Researcher: The target is the antitoxin HigA-2 from Pseudomonadota: MSDILKAVHKTAKGLQKSGAINKTTMRKFDALCLTTIHEFTPEQVRTLRQKNNLSQPVFARYFNVSDKLVKKWEQGESKPRGAALKMLSLAEKKGLEVIA

The starting antibody Fv, numbered sequentially along each chain, is: VH: EVQLQESGPSLVKPSQTLSLTCSVTGDSISSIFWSWIRKFPGNKLEYMGYILRSRFTDYHPSLKSRISITRDTSKNQYYLQLNSVTTEDTATYYCASGGGSVWGAGTTVTVSS VL: DIVLTQSPATLSVTPGDSVSLSCRASQSISSNLHWYQQKSHESPRLLIKYASTSVSGIPSRFSGSGSGTDFTLSINSVETEDFGMYFCQQSSTDLGTFGGGTKLEIK

Folding the sequences together gives this model.
């Protein structure tokens, strides 16, 4: 658990430095660590988005990623990793209010 | 169940600012974004823009220079301001939640001198 | 820009007929297509979301199908309250564009 949390935190910090996520979002991830992280399949990403009645662009805005990346996730051309995976796990379990 | 109701003037003169209010009522605020959509004479629908819980907004490119969408959480309201209107802005204006899961009743606004 | 083309523009039917309304996207939108109904003097109502997902409170005679670029709204046994406008809307890119609509009218 702690080694996994260290890896997630390191990845999230890199995303924060690149501007992919903001400090407020990072602190929500740092409150951590009661949320179980699991891989998201393309179908699981799409289900989370559709359950919340979101367009792909609005979904991308909530997770502070590009529209293109959301499309790649849902097409299976890439997988959510690092901070994005933690944010998706949080949103799935605790609702999108946590990300906002 | 969520209910939306538009309010504002039904007649606005060219070059003036159109200001509309959407009042949100009901026990469920499951929507995480709020929109303004208008329907022109001839049944053409246009998505004008939206506002998120964070107050991030995005607007139709043709409106970007003269549109503003804002919200007041304490009043459970959000607003449309459209500057410098012309007769081409005559339409029925709808507020909507979740991109169209729930629509307001609509308010018809005529722009004429 | 994604253009949604609805056909036919007008469809005249007798109550009891079954009908299909078409929406074609200028590029793939996967299943990000939604159908709305607007009756005279009413606001739009969501009928089908994400191409084929039913919406609570909508009669089962409404169903949707398709993915990619070609989408269909089916109404099995049209009732008198079904006459009005039908719009498709995409949620794959930008704010989301609407189709031009199909008017369903009594024959």
């Amino acid at each position: 658990m702690s080694d996994i949390l260290k890896a997630v935190h390191k990845t999230a910090k890199g995303l924060q430095k690149s501007g992919a996520i903001n400090k407020t979002t990072m602190r929500k991830f740092d409150a951590l660590c009661l949320t179980t992280i699991h891989e998201f399949t393309p179908e699981q990403v799409r289900t989370l988005r559709q359950k919340n009645n979101l367009s792909q662009p609005v979904f991308a805005r909530y997770f502070n990623v590009s529209d293109k990346l959301v499309k790649k996730w849902e097409q299976g051309e890439s997988k959510p990793r690092g901070a994005a995976l933690k944010m998706l796990s949080l949103a799935e379990k605790k609702g999108l209010e946590v990300i906002a | 169940e969520v209910q939306l109701q538009e309010s504002g003037p039904s007649l606005v003169k060219p070059s003036q600012t159109l200001s509309l209010t959407c009042s949100v009522t009901g026990d469920s605020i499951s929507s995480i974004f709020w929109s303004w959509i208008r329907k022109f004479p001839g049944n053409k629908l246009e998505y004008m823009g939206y506002i998120l819980r964070s107050r991030f907004t995005d607007y139709h490119p043709s409106l970007k220079s003269r549109i503003s969408i804002t919200r007041d959480t304490s009043k459970n309201q959000y607003y449309l301001q459209l500057n410098s209107v012309t007769t081409e802005d005559t339409a029925t204006y709808y507020c909507a939640s979740g991109g169209g899961s729930v629509w307001g009743a609509g308010t018809t606004v005529t722009v004429s001198s | 820009d994604i253009v949604l083309t609805q056909s036919p523009a007008t469809l005249s039917v007798t109550p009891g007929d079954s009908v299909s309304l078409s929406c074609r996207a200028s590029q793939s939108i996967s299943s990000n297509l939604h159908w709305y109904q607007q009756k005279s003097h009413e606001s739009p109502r969501l009928l089908i979301k994400y191409a084929s997902t039913s919406v609570s409170g909508i009669p089962s005679r409404f169903s949707g199908s398709g993915s990619g670029t070609d989408f269909t709204l089916s109404i099995n046994s049209v009732e008198t309250e079904d006459f009005g406008m039908y719009f498709c809307q995409q949620s794959s890119t930008d704010l989301g564009t609407f189709g031009g609509g199909t008017k369903l009218e009594i024959k």

Modeller: Every structure and binding effect discussed here is computed, not measured.

Researcher: Take leucine in place of VH Ile32, threonine in place of VH Tyr50 and histidine in place of VL Asn32. Ile32 touches the target's Leu54, Tyr62 and Leu96, Tyr50 meets its Val58, and Asn32 hydrogen-bonds to its Arg49. Is the prediction better, worse or a tie?

Modeller: Far worse, with no reliable pose, so the starting design remains the parent. Threonine may fall short of Val58, but the three changes cannot be judged separately.

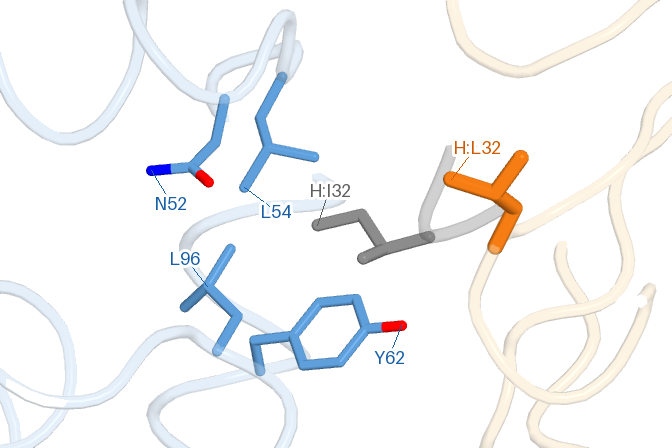
Leucine in place of VH Ile32, overlaid on the parent's pose near the target's Leu54, Tyr62 and Leu96, with old side chain gray, new orange and target residues blue. Here and below, any dashes link polar atoms that lie close in one sampled model; the text counts only contacts that most of the models share.

Researcher: Consider tyrosine in place of VH Ile32, tryptophan in place of VH Phe56 and methionine in place of VL Asp94. Phe56 lies against the target's Arg61, and Asp94 grazes its Pro57. Does predicted binding go down?

Modeller: Yes, steeply, and the placement becomes uncertain. The larger rings may crowd the target's Tyr62 and Arg61.

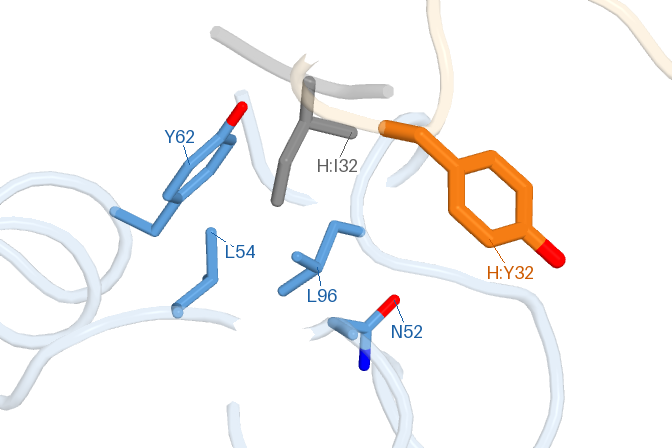
Tyrosine in place of VH Ile32, near the target's Leu54, Tyr62 and Leu96.

Researcher: What about tyrosine in place of VH Leu52, methionine in place of VL Lys49 and isoleucine in place of VL Thr93? Leu52 contacts the target's Tyr62, framework Lys49 hydrogen-bonds to its Asn53, and Thr93 brushes its Pro57 and Lys71. Does predicted binding improve on the parent?

Modeller: No, it declines sharply, and no dependable complex emerges. Methionine cannot donate lysine's hydrogen bond, which may contribute.

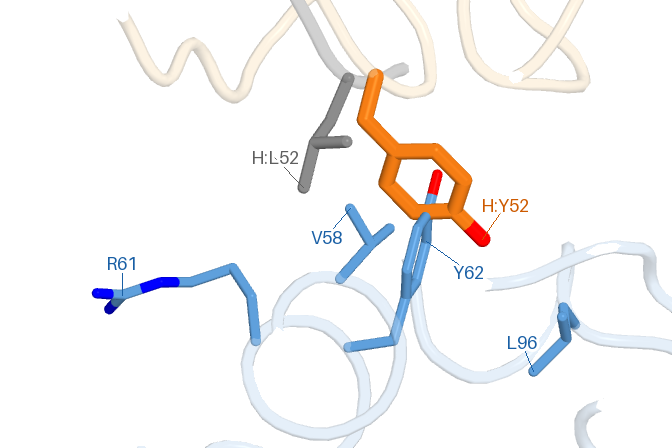
Tyrosine in place of VH Leu52, overlaid on the parent's pose near the target's Val58, Arg61 and Tyr62.

Researcher: VL Asn32 and Lys49 hydrogen-bond to the target's Arg49 and Asn53. Would modelled binding be better or worse with tryptophan in place of Asn32 and leucine in place of Lys49?

Modeller: Much worse, without a trustworthy pose. Hydrophobic side chains probably suit these polar partners poorly.

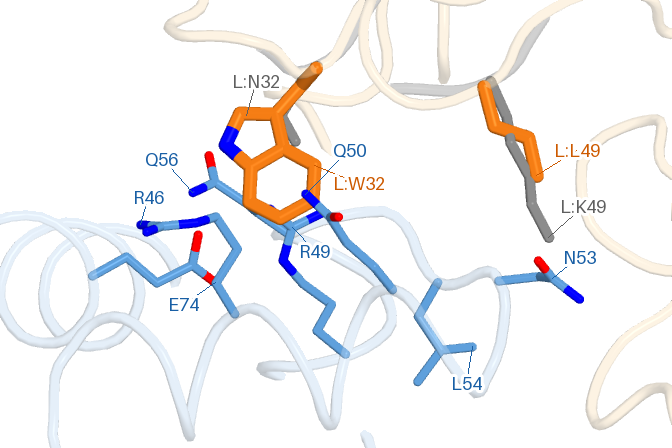
Tryptophan in place of VL Asn32 and leucine in place of VL Lys49, overlaid on the parent's pose near the target's Arg49 and Asn53.

Researcher: Take alanine in place of VH Asp58, which has no stable contact, and phenylalanine in place of VL Tyr50, which touches the target's Gln50 and hydrogen-bonds to its Leu54 backbone. Do they reduce predicted affinity?

Modeller: No, they raise it, and this variant becomes the parent. Phe50 gives up the hydrogen bond but rests against the target's Gln50 and Asn53, while Ala58 makes no lasting contact. VH Tyr50 gains a hydrogen bond to the target's Arg61, and VL Asp94 settles against its Pro57. The target's Gln56 trades hydrogen bonds with VL Ser91 and Ser92 for one with VL Asn32. The interface may seat more comfortably, though either change could be responsible.

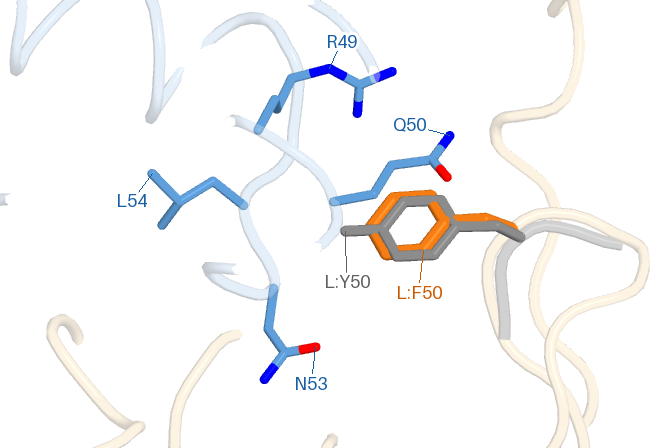
Phenylalanine in place of VL Tyr50, near the target's Gln50, Asn53 and Leu54.

Researcher: Consider histidine in place of VH Tyr50, tyrosine in place of VL Asn32 and asparagine in place of VL Asp94. Tyr50 hydrogen-bonds to the target's Arg61, Asp94 forms a salt bridge with it, and Asn32 bonds to its Arg49 and Gln56. How would you tag the prediction: better, worse or tie?

Modeller: Worse by a wide margin, with the pose unresolved. Neutral asparagine cannot keep the salt bridge and histidine is shorter than tyrosine, so Arg61 may lose both partners.

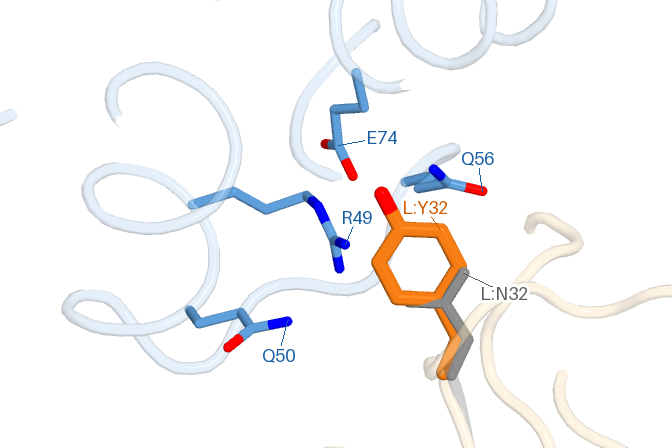
Tyrosine in place of VL Asn32, overlaid on the parent's pose near the target's Arg49 and Gln56.

Researcher: What about asparagine in place of VH Ser54, phenylalanine in place of VH Gly99 and tyrosine in place of VL Ser92? Only Ser92 has a steady contact, a hydrogen bond from its backbone to the target's Lys71. Does predicted binding drop?

Modeller: No, it goes up, making this the parent. Phe99 reaches the target's Asn53, and Tyr92 keeps the backbone bond while also lying against Lys71. VH Asn54 has no steady partner. VL Asn32 loses its bond to the target's Gln56, and VL Ser91 draws back from its Ser55. The two rings plausibly compensate by covering more surface, though neither is tested alone.

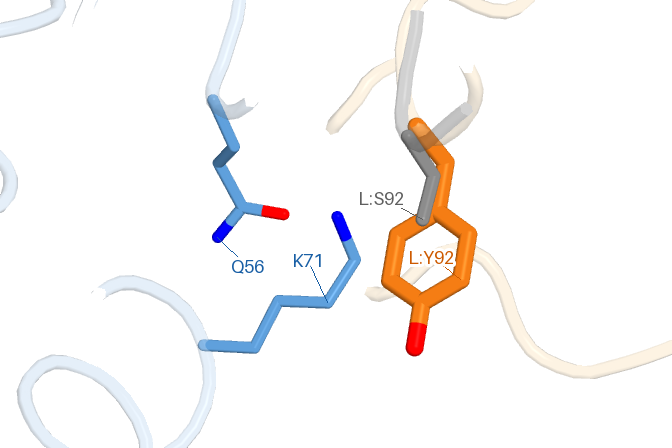
Tyrosine in place of VL Ser92, near the target's Gln56 and Lys71.

Researcher: Take glutamine in place of VH Arg53, whose backbone bonds to the target's Tyr62, and arginine in place of VL Asn32, which bonds to its Arg49. Is predicted binding improved over the parent?

Modeller: No, it falls heavily, and the docking is unreliable. An arginine facing Arg49 may be repelled by the like charge.

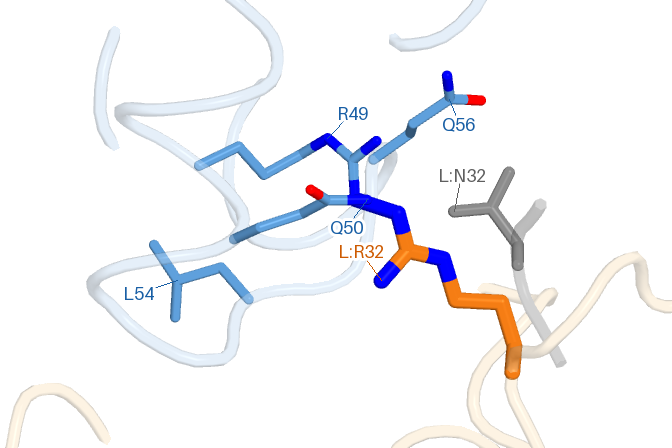
Arginine in place of VL Asn32, near the target's Arg49 and Gln56.

Researcher: Consider glutamate in place of VH Phe56, tyrosine in place of VL Phe50 and tryptophan in place of VL Thr93. Phe56 contacts the target's Arg61, Phe50 its Gln50 and Asn53, and Thr93 skims its Pro57. Would you expect better or worse binding?

Modeller: Far worse, with no convincing pose. Glutamate could pair with arginine, but it removes a flat ring that probably supports that side chain. Tryptophan may also be too bulky beside Pro57.

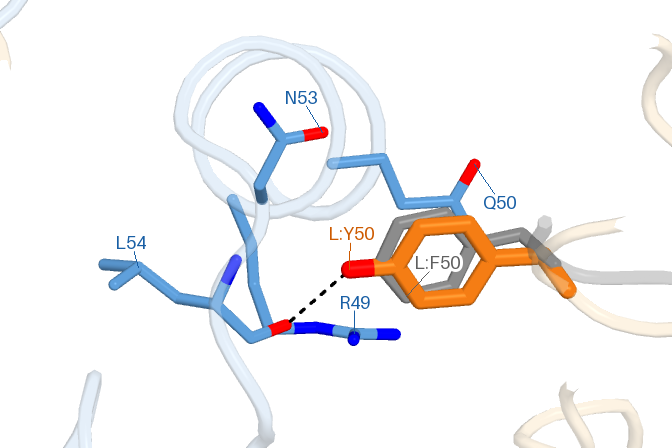
Tyrosine in place of VL Phe50, near the target's Gln50, Asn53 and Leu54.

Researcher: In VH, take lysine in place of Phe33, glycine in place of Leu52 and glycine in place of Phe56. Together the old residues cover the target's Leu54, Val58, Arg61 and Tyr62. Does this reduce computed affinity?

Modeller: Yes, greatly, leaving the pose in doubt. The glycines remove packing surface and lysine brings charge to a hydrophobic patch, both likely costs.

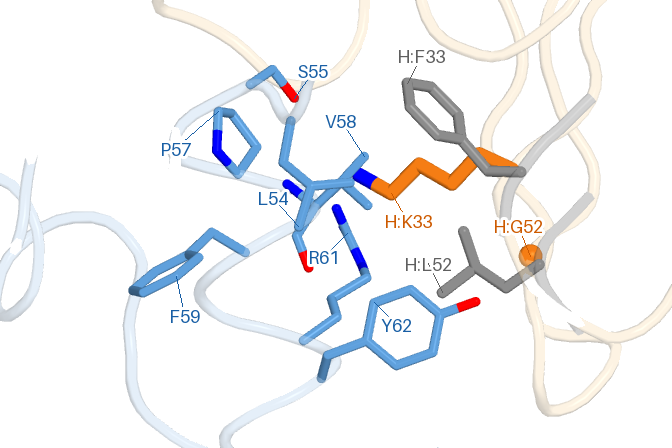
Lysine in place of VH Phe33 and glycine in place of VH Leu52, overlaid on the parent's pose near the target's Leu54, Val58, Arg61 and Tyr62.

Researcher: In VL, consider glycine in place of Phe50, which rests on the target's Gln50 and Asn53, and isoleucine in place of Thr93, which grazes its Pro57. Is that predicted as better, worse or a tie?

Modeller: Much worse, and the model cannot place it securely. Glycine presumably leaves a gap where the ring lay.

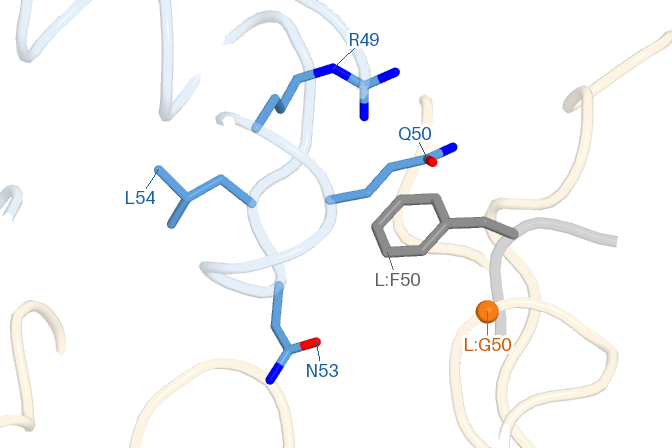
Glycine in place of VL Phe50, near the target's Gln50 and Asn53.

Researcher: What about leucine in place of VH Tyr50 and valine in place of VL Asn32? The old residues hydrogen-bond to the target's Arg61 and Arg49, respectively. Does modelled binding go down?

Modeller: Yes, a long way, with no settled pose. Neither new side chain can hydrogen-bond, so both arginines may lose a partner.

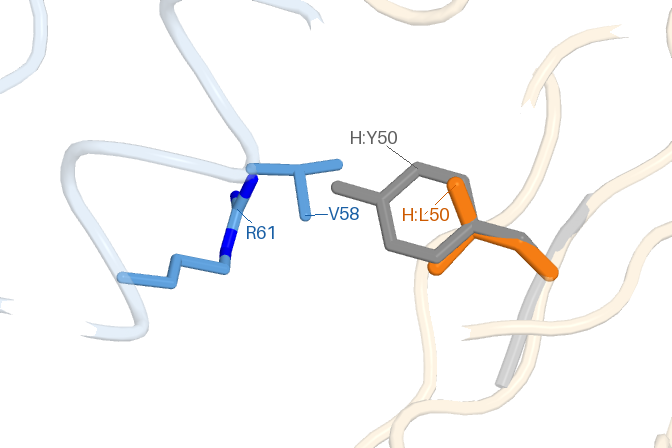
Leucine in place of VH Tyr50, overlaid on the parent's pose near the target's Val58 and Arg61.

Researcher: Take threonine in place of VH Ile32, leucine in place of VL Phe50 and threonine in place of VL Ser91. Ile32 sits against the target's Leu54, Tyr62 and Leu96, Phe50 against its Gln50 and Asn53, and Ser91 brushes its Ser55, Gln56 and Pro57. Does predicted binding beat the parent's?

Modeller: No, it declines severely, and the arrangement is uncertain. Threonine may be too small and polar for Ile32's hydrophobic site, and leucine lacks Phe50's flat face.

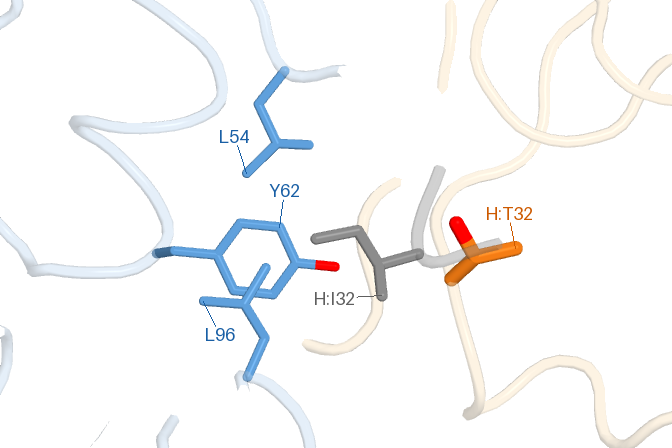
Threonine in place of VH Ile32, near the target's Leu54, Tyr62 and Leu96.

Researcher: VH Tyr50 and VL Asp94 both engage the target's Arg61. Would predicted binding be better or worse with aspartate in place of Tyr50 and asparagine in place of Asp94?

Modeller: Far worse, with no credible pose. The negative charge effectively moves to a position where short aspartate may neither reach Arg61 nor cover the target's Val58.

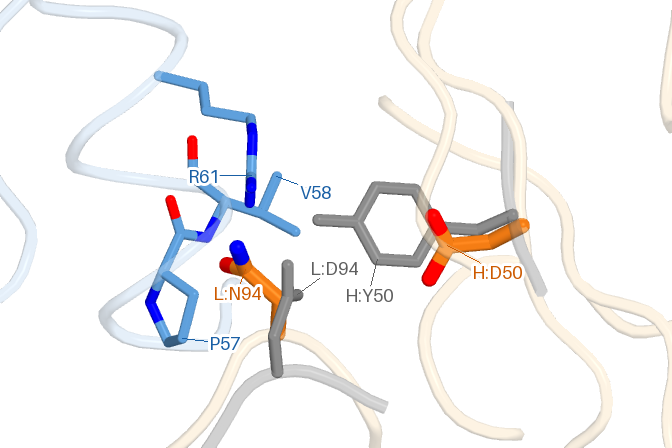
Aspartate in place of VH Tyr50 and asparagine in place of VL Asp94, overlaid on the parent's pose near the target's Pro57, Val58 and Arg61.

Researcher: In VH, consider leucine in place of Ile32, which contacts the target's Leu54, Tyr62 and Leu96, and glutamine in place of Phe33, which contacts its Leu54 and Val58. Do they lower predicted affinity?

Modeller: No, they raise it, and the variant becomes the parent. Leu32 keeps all three contacts and a backbone hydrogen bond to Tyr62. Gln33 retains only Val58, while VH Arg53 gains packing against the target's Tyr62 and Ala100. The loops may fit more closely, but neither change can take the credit alone. Leu32 also appears in the first variant, so that loss probably reflects its accompanying changes or different parent.

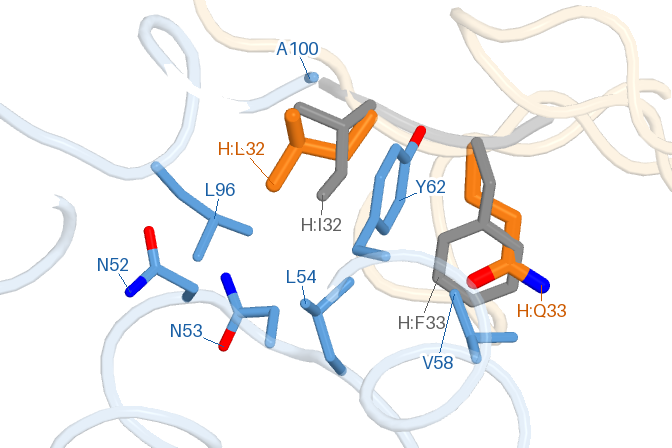
Leucine in place of VH Ile32 and glutamine in place of VH Phe33, near the target's Leu54, Val58, Tyr62 and Leu96.

Researcher: Take tryptophan in place of VH Leu52, which touches the target's Val58, Arg61 and Tyr62, and leucine in place of VL Thr93, which skims its Pro57. Which tag fits the prediction: better, worse or tie?

Modeller: Worse, by a lot, and no pose is dependable. Tryptophan may overfill the space that leucine occupies.

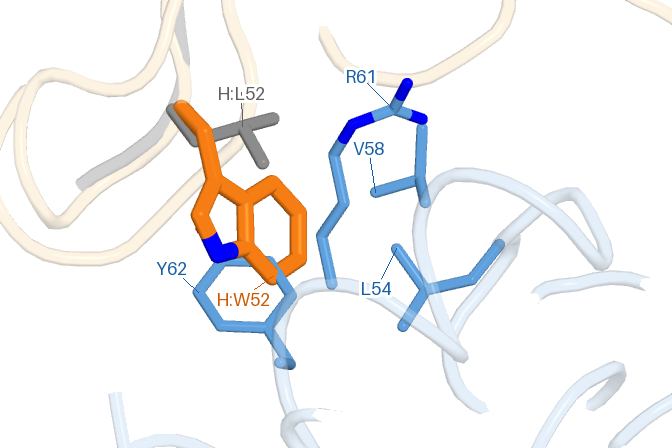
Tryptophan in place of VH Leu52, overlaid on the parent's pose near the target's Val58, Arg61 and Tyr62.

Researcher: At those same positions, consider isoleucine in place of VH Leu52 and methionine in place of VL Thr93. Does predicted binding fall?

Modeller: Yes, sharply. Ile52 keeps the target's Arg61 and Tyr62 but loses Val58, and Met93 still only grazes Pro57. VH Ser101 and VL Ser91 gain contacts with the target's Asn53 and Ser55, respectively. Leucine's shape may matter, but the contacts do not explain so large a drop.

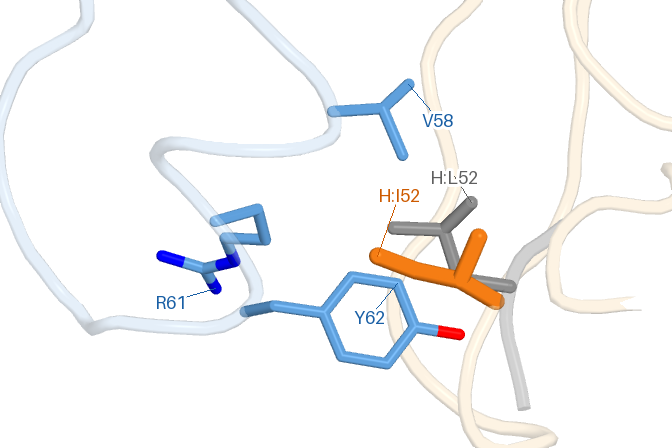
Isoleucine in place of VH Leu52, near the target's Val58, Arg61 and Tyr62.

Researcher: In VH, take leucine in place of Tyr50 and methionine in place of Phe56. Both old residues meet the target's Arg61, and Tyr50 also covers its Val58. Does predicted binding improve on the parent?

Modeller: No, it declines greatly. Met56 still contacts Arg61, but Leu50 loses the hydrogen bond and hardly reaches Val58. VH Gln33 also loses Val58, and VL Asp94 its packing on the target's Pro57, suggesting that the whole patch loosens.

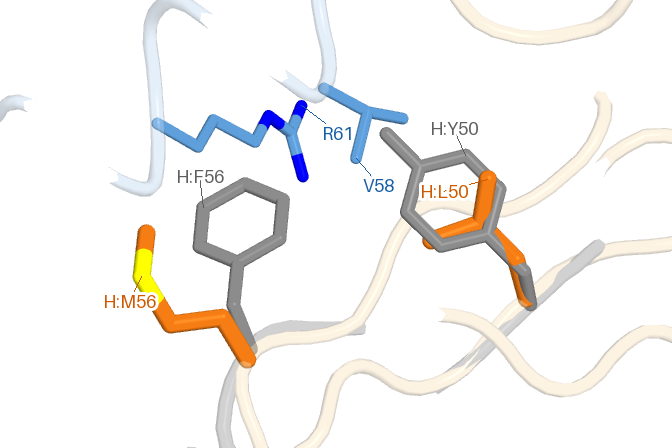
Leucine in place of VH Tyr50 and methionine in place of VH Phe56, near the target's Val58 and Arg61.

Researcher: Which design is best overall?

Modeller: The current parent, which carries VH Leu32, Gln33, Asn54, Ala58 and Phe99 with VL Phe50 and Tyr92. It has a confidently modelled interface and is predicted to bind far better than the start.

Its sequence is: VH: EVQLQESGPSLVKPSQTLSLTCSVTGDSISSLQWSWIRKFPGNKLEYMGYILRNRFTAYHPSLKSRISITRDTSKNQYYLQLNSVTTEDTATYYCASGFGSVWGAGTTVTVSS VL: DIVLTQSPATLSVTPGDSVSLSCRASQSISSNLHWYQQKSHESPRLLIKFASTSVSGIPSRFSGSGSGTDFTLSINSVETEDFGMYFCQQSYTDLGTFGGGTKLEIK

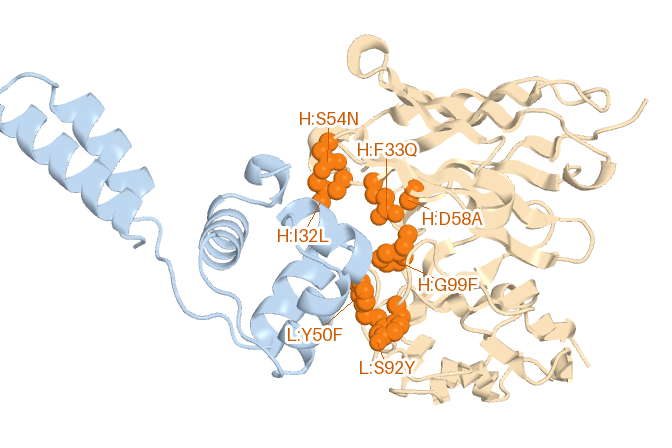
The whole final complex, with target pale blue, binder pale orange and side chains that differ from the start as orange spheres.

Researcher: What does this target want from a binder?

Modeller: The predictions favor medium-sized aliphatic side chains on its hydrophobic patch: VH Leu32 against the target's Leu54, Tyr62 and Leu96, and VH Leu52 against its Val58, Arg61 and Tyr62. Nearby, VH Gln33 suffices at Val58, and VH Arg53 meets Tyr62 and Ala100. Around the target's Arg61, they favor VH Tyr50's hydrogen bond, VH Phe56's ring and VL Asp94's negative charge.

They also favor polar VL Asn32 and Lys49 for the target's Arg49 and Asn53, with aromatic packing from VL Phe50 and VH Phe99 around its Gln50 and Asn53, and from VL Tyr92 on its Lys71.

Avoid large rings at VH positions 32 and 52, glycine at packing positions, and the loss of polar partners for the target's arginines. Every variant replacing VH Tyr50, Leu52 or Phe56, or VL Asn32 or Thr93, is predicted to bind far worse. Those changes always come in combination, so the evidence for any one position remains indirect.